Interviewer: The target is the LPS-assembly lipoprotein from Bauldia.

Target sequence: MLSSDHGRPKPRRAGGWAVLVALTMGLGACTVQPLYGPAPGGGSVKTTLARVAVDPVDDRVGQVVRNKLLLQLTGGGDVGSPLYQMRLSVTSRETGLGITSVEQAPVYSVSVSATYELKRIDTGASVLRSTSRASASYNTVNQVFANTRAKIDAENRAATQVANDIATRVAAAVARGL

Starting minibinder sequence: SSEFYEYMEFLAENYPQARALIEQGLREARELGLSEAEMIERFRQKFEQNGDTEALEELEKYAAEQ

Folding the sequences together gives this model.
């Protein structure tokens, strides 16, 4: 009986399932520090994030970013005794997608960009500076109210993604020992 | 009209810097029985004077459709 079934391959579906299970176990075996777990070098990530104050912003989209960011950092509480101050600069830009001959594109992309800088209040030292960007699209119809609602919804979606990204990056930096 | 009131209430919900001005202007419009055209012109002037440029842009889009 020669090796006619060269490597009698196990059913690929069964083998694929076993690999997926092994990958899941491997990921579970990696030590991943939770976003709100203790930071290396002492103190809680959650406690430190609640001590980040964020400067006011003027524009609607900027206020959405700031409000969502503060909610993520503080869990809805006040910044009682700030250790860090964040300067936040938010811009929003709308771009028509597709060819339009006169006035209005059938689709718009809203891009929200936020540049942020985190400083230690006691020293004035800049400890983190970066930019976060996100975009969302909306379709237009022949009704201004519907278009304004769709634009604001897209702005809020993009602003929320930016706020989540900033919060995640700040939490990761805190976990590494700002 | 009913649609204009709904639009302005929607703007008040989404432009908090303009909220108090919008709410006051809608109360005044109801009390005085203003037409939609009269309301649009009063809100245009209020937004310009107060520097509510974002709300003004949305108002002008509505006005241009009418």
């Amino acid at each position: 009986m020669l090796s006619s079934d060269h490597g009698r391959p196990k059913p690929r579906r069964a083998g694929g399932w076993a690999v997926l299970v092994a990958l899941t176990m491997g990921l579970g075996a990696c030590t991943v520090q939770p976003l709100y777990g203790p930071a290396p070098g002492g103190g809680s990530v959650k406690t430190t994030l609640a001590r980040v104050a964020v400067d006011p912003v003027d524009d609607r989209v900027g206020q959405v970013v700031r409000n969502k960011l503060l909610l993520q950092l503080t869990g809805g509480g006040d910044v009682g005794s700030p250790l860090y101050q964040m300067r936040l600069s938010v811009t929003s830009r709308e771009t028509g997608l597709g060819i339009t001959s006169v006035e209005q594109a059938p689709v718009y992309s809203v891009s929200v960009s936020a540049t942020y800088e985190l400083k230690r209040i006691d020293t004035g030292a800049s400890v983190l500076r970066s930019t976060s960007r996100a975009s969302a699209s909306y379709n237009t119809v022949n009704q201004v109210f519907a278009n304004t609602r769709a634009k604001i919804d897209a702005e809020n979606r993009a602003a929320t993604q930016v706020a989540n990204d900033i919060a995640t990056r700040v939490a990761a930096a805190v976990a590494r020992g700002l | 009209s009913s649609e204009f009131y709904e639009y302005m209430e929607f703007l008040a919900e989404n432009y908090p810097q303009a909220r108090a001005l919008i709410e006051q202007g809608l109360r005044e419009a109801r009390e005085l029985g203003l037409s939609e055209a009269e309301m649009i012109e009063r809100f245009r002037q209020k937004f310009e004077q107060n520097g509510d440029t974002e709300a003004l842009e949305e108002l002008e889009k509505y006005a241009a459709e009418q």

Designer: All the structures and binding effects discussed here are computed predictions, not experimental measurements.

Interviewer: The first mutant is E54R+K61R+E65R, all in the binder's fourth helix. What do the original residues touch?

Designer: E54 hydrogen-bonds to the backbone of target R60 and rests against target D59, despite their shared negative charge. K61 sits near another like charge, target K151, while E65 lies against target V144 and hydrogen-bonds to its backbone. The mutant is predicted to bind far more weakly than the starting design, with no reliable placement on the target. Arginine might seem a good partner for D59, but these substitutions probably also bring too much positive charge near R60 and K151. Their separate effects are unknown.

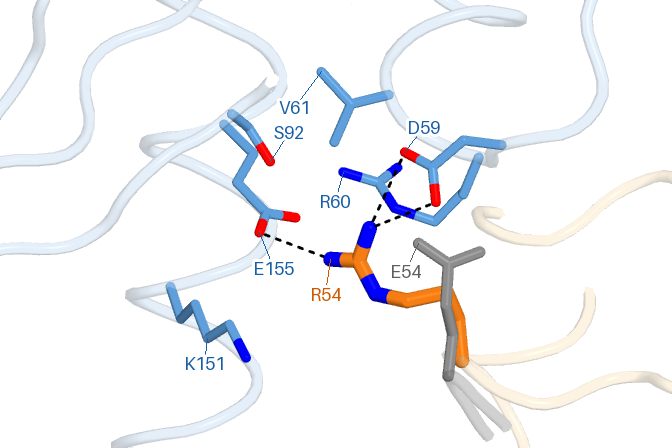
E54R near target D59, R60 and K151, with the old side chain in gray, the new one in orange and target residues in blue. Dashes in these pictures mark polar contacts in a single prediction; the text counts only contacts that most of the models share.

Interviewer: What about Y7F, in the first helix?

Designer: Binder Y7 lies against target F145 and T148 and forms a hydrogen bond with T148. This mutant comes out behind in the prediction. Phenylalanine keeps the ring contacts but lacks tyrosine's hydroxyl, and the hydrogen bond disappears, which is the likely cost. The starting sequence remains the working design, the one each new mutant is built on and compared with.

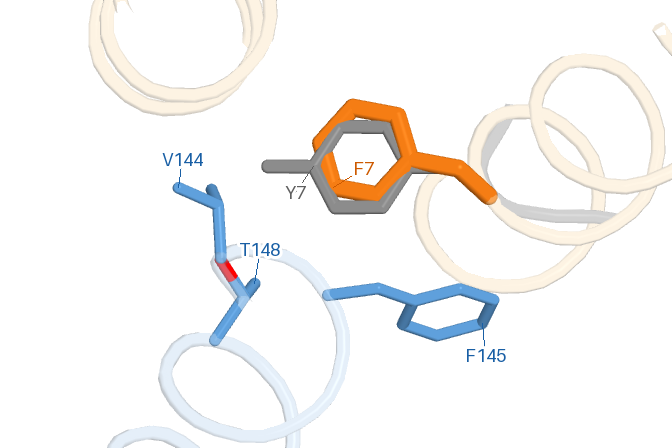
Y7F beside target V144, F145 and T148.

Interviewer: And E6F, one position earlier?

Designer: Binder E6 rests against the ring of target F145. With phenylalanine there, the design is predicted to bind much worse, and no dependable complex emerges. Pairing two aromatic rings sounds attractive, but the bulkier side chain may not fit, or the negative charge may be useful with target R149 nearby. The contacts do not settle the matter.

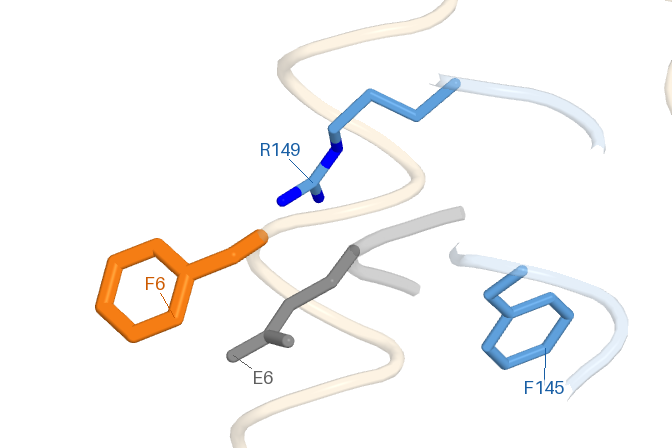
E6F with target F145 and R149.

Interviewer: How does F10G+N14R+E54D fare?

Designer: In the binder's first helix, F10 nestles among target F145, T148, R149 and I152, and N14 leans on I152. E54 is the contact with target D59 and R60. The prediction puts this mutant far behind, without a trustworthy binding position. Glycine removes the whole ring and tends to loosen helices, arginine adds charge to an already positive region, and aspartate shortens the reach toward R60. Any of these could contribute.

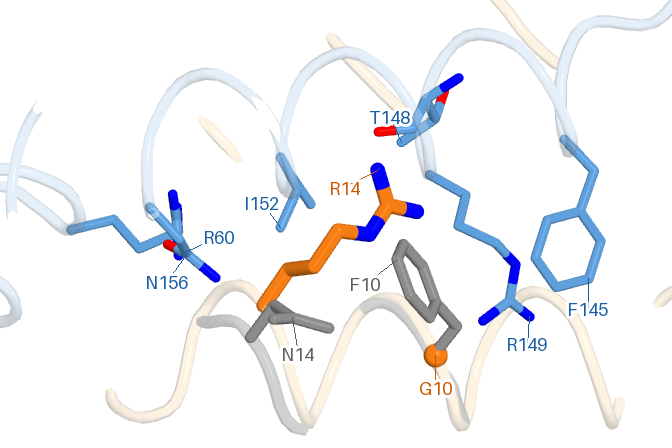
F10G and N14R, with the mutant laid onto the working design's pose, near target F145, T148, R149 and I152.

Interviewer: What happens with L32K+K61A+E65Q?

Designer: Binder L32, in the second helix, has no lasting contact with the target. K61 is the lysine near target K151, and E65 touches target V144 and bonds to its backbone. This combination is predicted to bind more tightly and becomes the working design.

K32 stays clear of the target, A61 only grazes V144, and Q65 still lies against V144, though without the hydrogen bond in this model. Binder E58 also loses its close packing with target T148. Since the contacts hardly improve, relief of the repulsion between K61 and K151 is a plausible explanation, but no substitution is tested alone to confirm it.

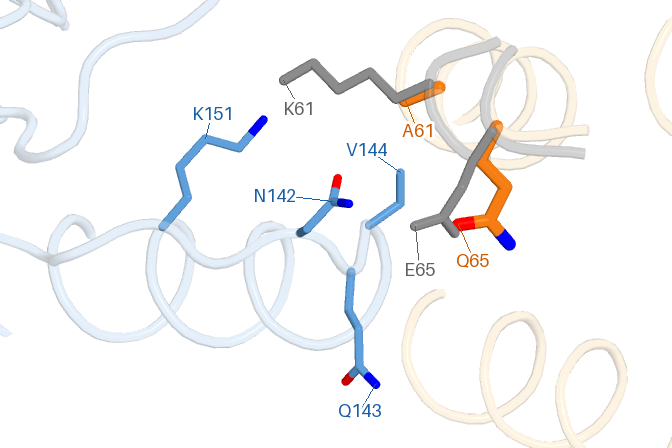
E65Q and K61A near target Q143, V144 and K151.

Interviewer: Where does A18S sit, and what does it do?

Designer: A18 is in the binder's second helix and makes no consistent contact with the target. The mutant is predicted to bind worse. Serine does not engage the target either, so the interface offers no explanation. It favors helices less than alanine does and may unsettle the binder's own fold.

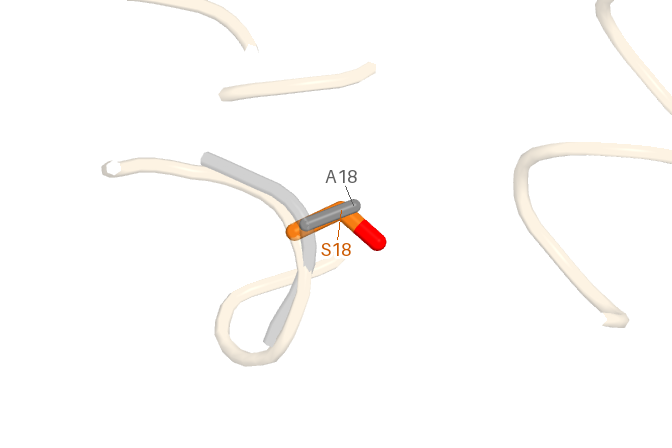
A18S, with no target residue close enough to be drawn.

Interviewer: Take N14D+Y15D+Q17K next.

Designer: Binder N14 touches target I152, and Y15, in the loop after the first helix, lies against both I152 and target R60. Q17, in the second helix, hydrogen-bonds to the backbone of target D58 in the starting design but only brushes that residue in the working design. Much weaker binding is predicted, and the mutant finds no convincing pose. The new charges look complementary to R60 and D58, yet they come at the price of the tyrosine ring and put aspartates beside the nonpolar I152. That may be the trouble, although the substitutions cannot be separated.

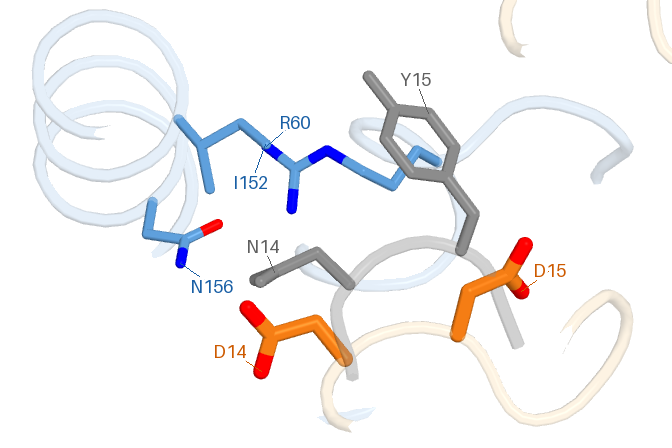
N14D and Y15D, with the mutant superimposed on the working design's pose, near target R60, I152 and N156.

Interviewer: What about F10R by itself?

Designer: This replaces the binder ring that sits among target F145, T148, R149 and I152. It comes out far behind in the prediction, with no well-defined complex. Here the loss can be assigned to position 10 alone. Arginine probably suits the site poorly on two grounds: it trades a hydrophobic ring for a charged group, and that charge would be close to R149.

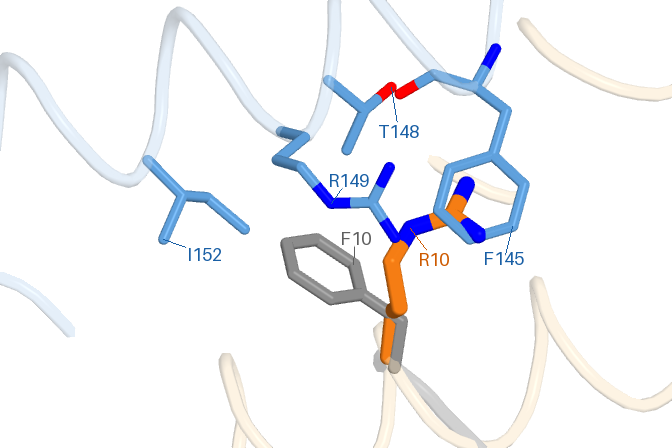
F10R, with the mutant overlaid on the working design's pose, among target F145, T148, R149 and I152.

Interviewer: And E3Y+Y15Q+Y62K?

Designer: Binder E3, in the first helix, initially hydrogen-bonds to target Q143 but now just skims target F145. Y15 covers target R60 and I152, and Y62, in the fourth helix, lightly touches target V144. The mutant is predicted to bind far worse, and its position on the target is uncertain. Losing the Y15 ring is a reasonable suspect, since glutamine offers less nonpolar surface, but the other substitutions could matter just as much.

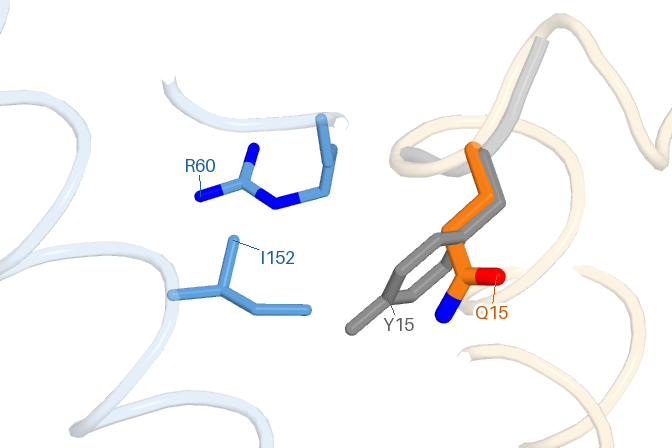
Y15Q, with the mutant placed on the working design's pose, beside target R60 and I152.

Interviewer: What does Y62E do alone?

Designer: It replaces that binder tyrosine at the edge of target V144, and the result is predicted to bind much more weakly. E62 actually makes new contacts, lying against target F145 and hydrogen-bonding to its backbone and to target T148. Binder E3 and F4 also settle against F145, and N14 bonds to target N156.

However, binder E6 and F10 lose their hold on F145, and Y7 loses its hydrogen bond to T148. The interface seems to rearrange, exchanging valuable contacts for poorer ones. Y62 may help hold the binder's helices in position even though it has little to do with the target directly.

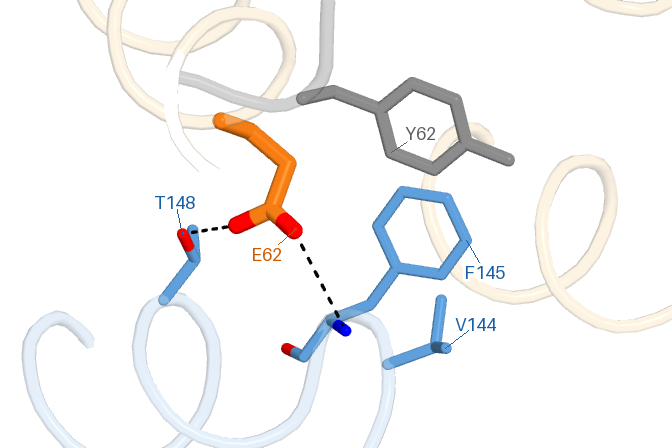
Y62E with target V144, F145 and T148.

Interviewer: How about F10L+N14F+E58K?

Designer: Binder F10 and N14 both touch target I152, with F10 also reaching F145, T148 and R149. E58, in the fourth helix, hydrogen-bonds to target T148 and forms a salt bridge with target K151. In the prediction this mutant falls far behind and has no credible docked arrangement. Lysine would turn the attraction to K151 into repulsion, leucine may fill the space of F10 poorly, and a ring at 14 may crowd its neighbors. The blame could be shared.

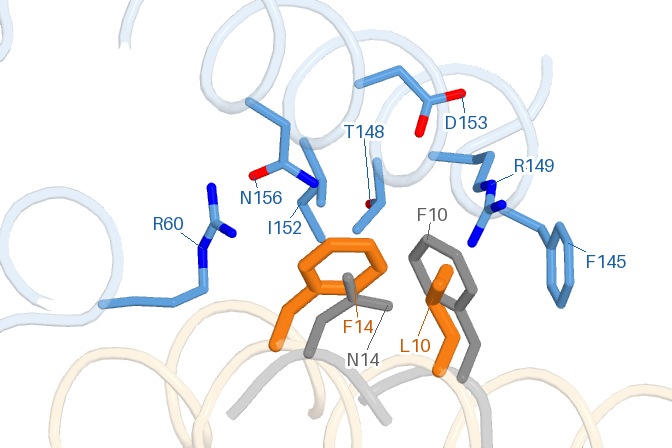
F10L and N14F near target F145, R149, I152 and N156.

Interviewer: Y7F comes up again, now on the design carrying L32K+K61A+E65Q. What happens?

Designer: Binder Y7 still contacts target F145 and T148, with its hydrogen bond to T148 intact. The mutant is again predicted to bind more weakly. As before, F7 preserves the packing and loses the bond. The same result in both backgrounds strengthens the inference that the hydroxyl is useful.

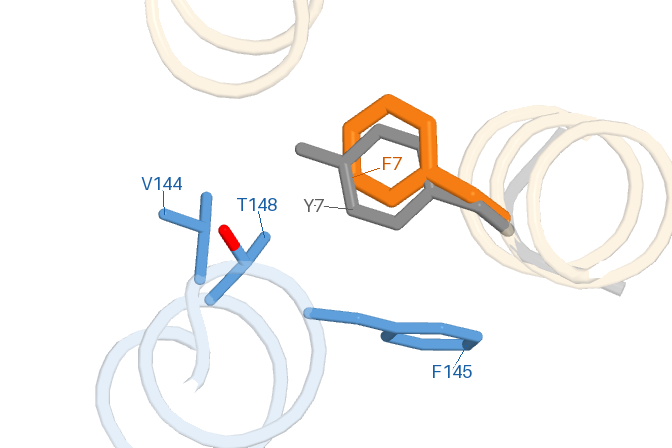
Y7F next to target V144, F145 and T148.

Interviewer: What about reversing a charge with E3K?

Designer: Binder E3 has only a glancing contact with target F145. The lysine version comes out behind in the prediction. K3 brushes target Q143 and F145, and binder E58 regains its packing against target T148, so lost contacts do not account for the result. Perhaps a positive charge is less welcome near the start of a helix, or opposite this positively charged part of the target.

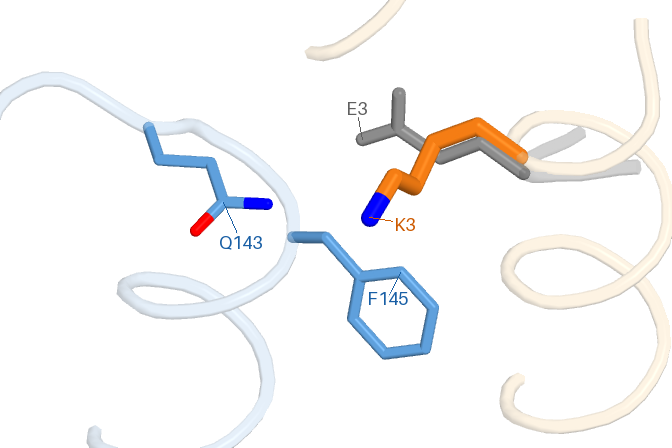
E3K near target Q143 and F145.

Interviewer: Then there is Y7H+F10A+N14F.

Designer: These binder positions line one face of the first helix. Y7 meets target F145 and T148, F10 spans from those to R149 and I152, and N14 adjoins I152. The mutant is predicted to bind far worse, with no secure fit to the target. Histidine is smaller than tyrosine and alanine gives up the F10 ring, so much of the packing is probably lost. A new ring at 14 does not rescue this combination.

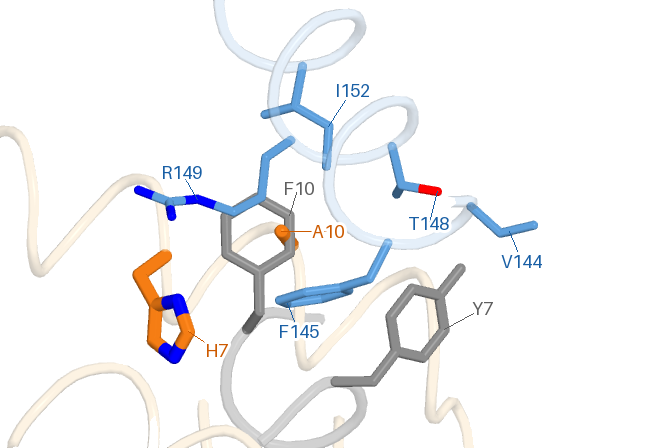
F10A and Y7H facing target F145, T148, R149 and I152.

Interviewer: And F10M+N14Q+Y15L?

Designer: All three binder residues gather around target I152, with F10 extending toward target F145 and Y15 toward target R60. This mutant lands far behind in the prediction, and its binding mode is unresolved. Methionine and leucine are hydrophobic, and glutamine keeps an amide, so broadly similar chemistry is not enough here. Flat rings and side-chain length may matter, though the result does not say at which position.

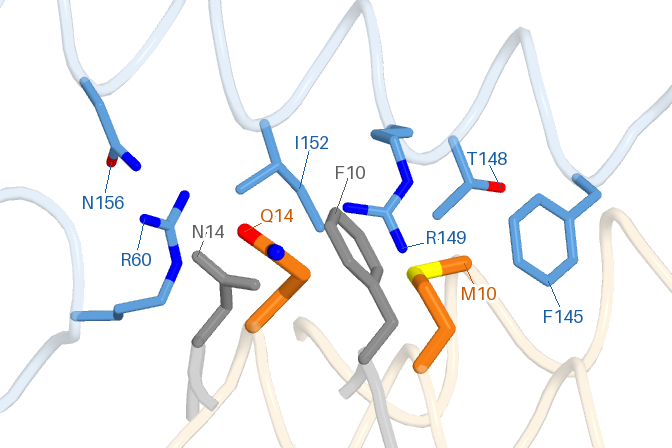
F10M and N14Q near target R60, F145, R149 and I152.

Interviewer: What does Q17N do?

Designer: Binder Q17 makes only faint contact with target D58 in the working design. With asparagine, the mutant is predicted to bind better, and the substitution is kept. N17 hydrogen-bonds to the backbone of D58 and to target Q63, while binder E58 packs against target T148 again. The side chain is one carbon shorter and less flexible, which probably holds its amide where both partners can reach it.

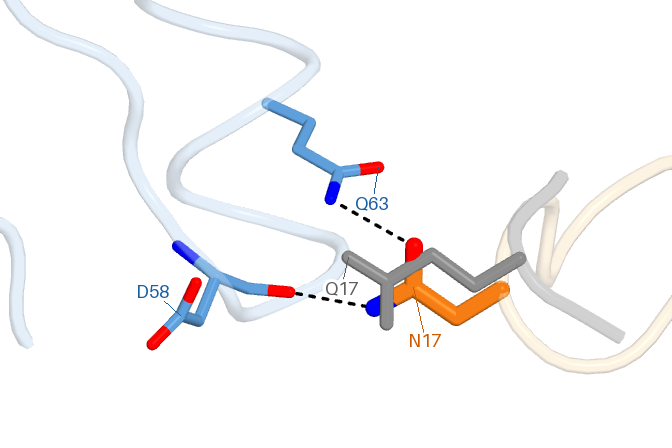
Q17N with target D58 and Q63.

Interviewer: Which design is best overall?

Designer: The one carrying Q17N+L32K+K61A+E65Q. It is predicted to bind far more tightly than the starting design, with a confidently modelled interface in which binder Q65 also hydrogen-bonds to the backbone of target V144.

Final sequence: SSEFYEYMEFLAENYPNARALIEQGLREAREKGLSEAEMIERFRQKFEQNGDTEALEELEAYAAQQ

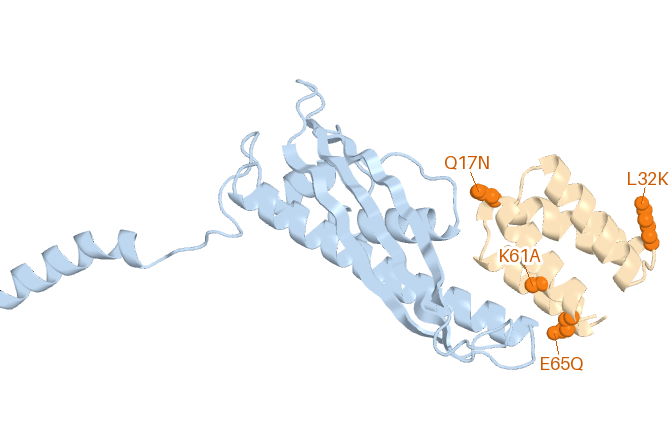
The final complex, with the target in pale blue, the binder in pale orange and the side chains that differ from the start as orange spheres.

Interviewer: So what does this target want from a binder?

Designer: The predictions favor aromatic rings against the target's helical patch of F145, T148, R149 and I152. Binder position 7 prefers tyrosine, whose hydroxyl can reach T148, and position 10 does best with phenylalanine. Y15 against target R60 and I152, and N14 beside I152, also appear worth keeping, though they are only ever changed in combinations.

Around that core, the favored design has a short amide at 17 for target D58 and Q63, and glutamates at 6 against target F145, at 54 for the R60 backbone and at 58 for T148 and K151. A small neutral residue at 61 and glutamine at 65 are favored as part of a group with K32.

The predictions argue against positive charge at binder positions 3 and 10, phenylalanine at 6, and probably positive charge facing target K151. They also caution against treating A18 and Y62 as free to change simply because they make little or no contact with the target.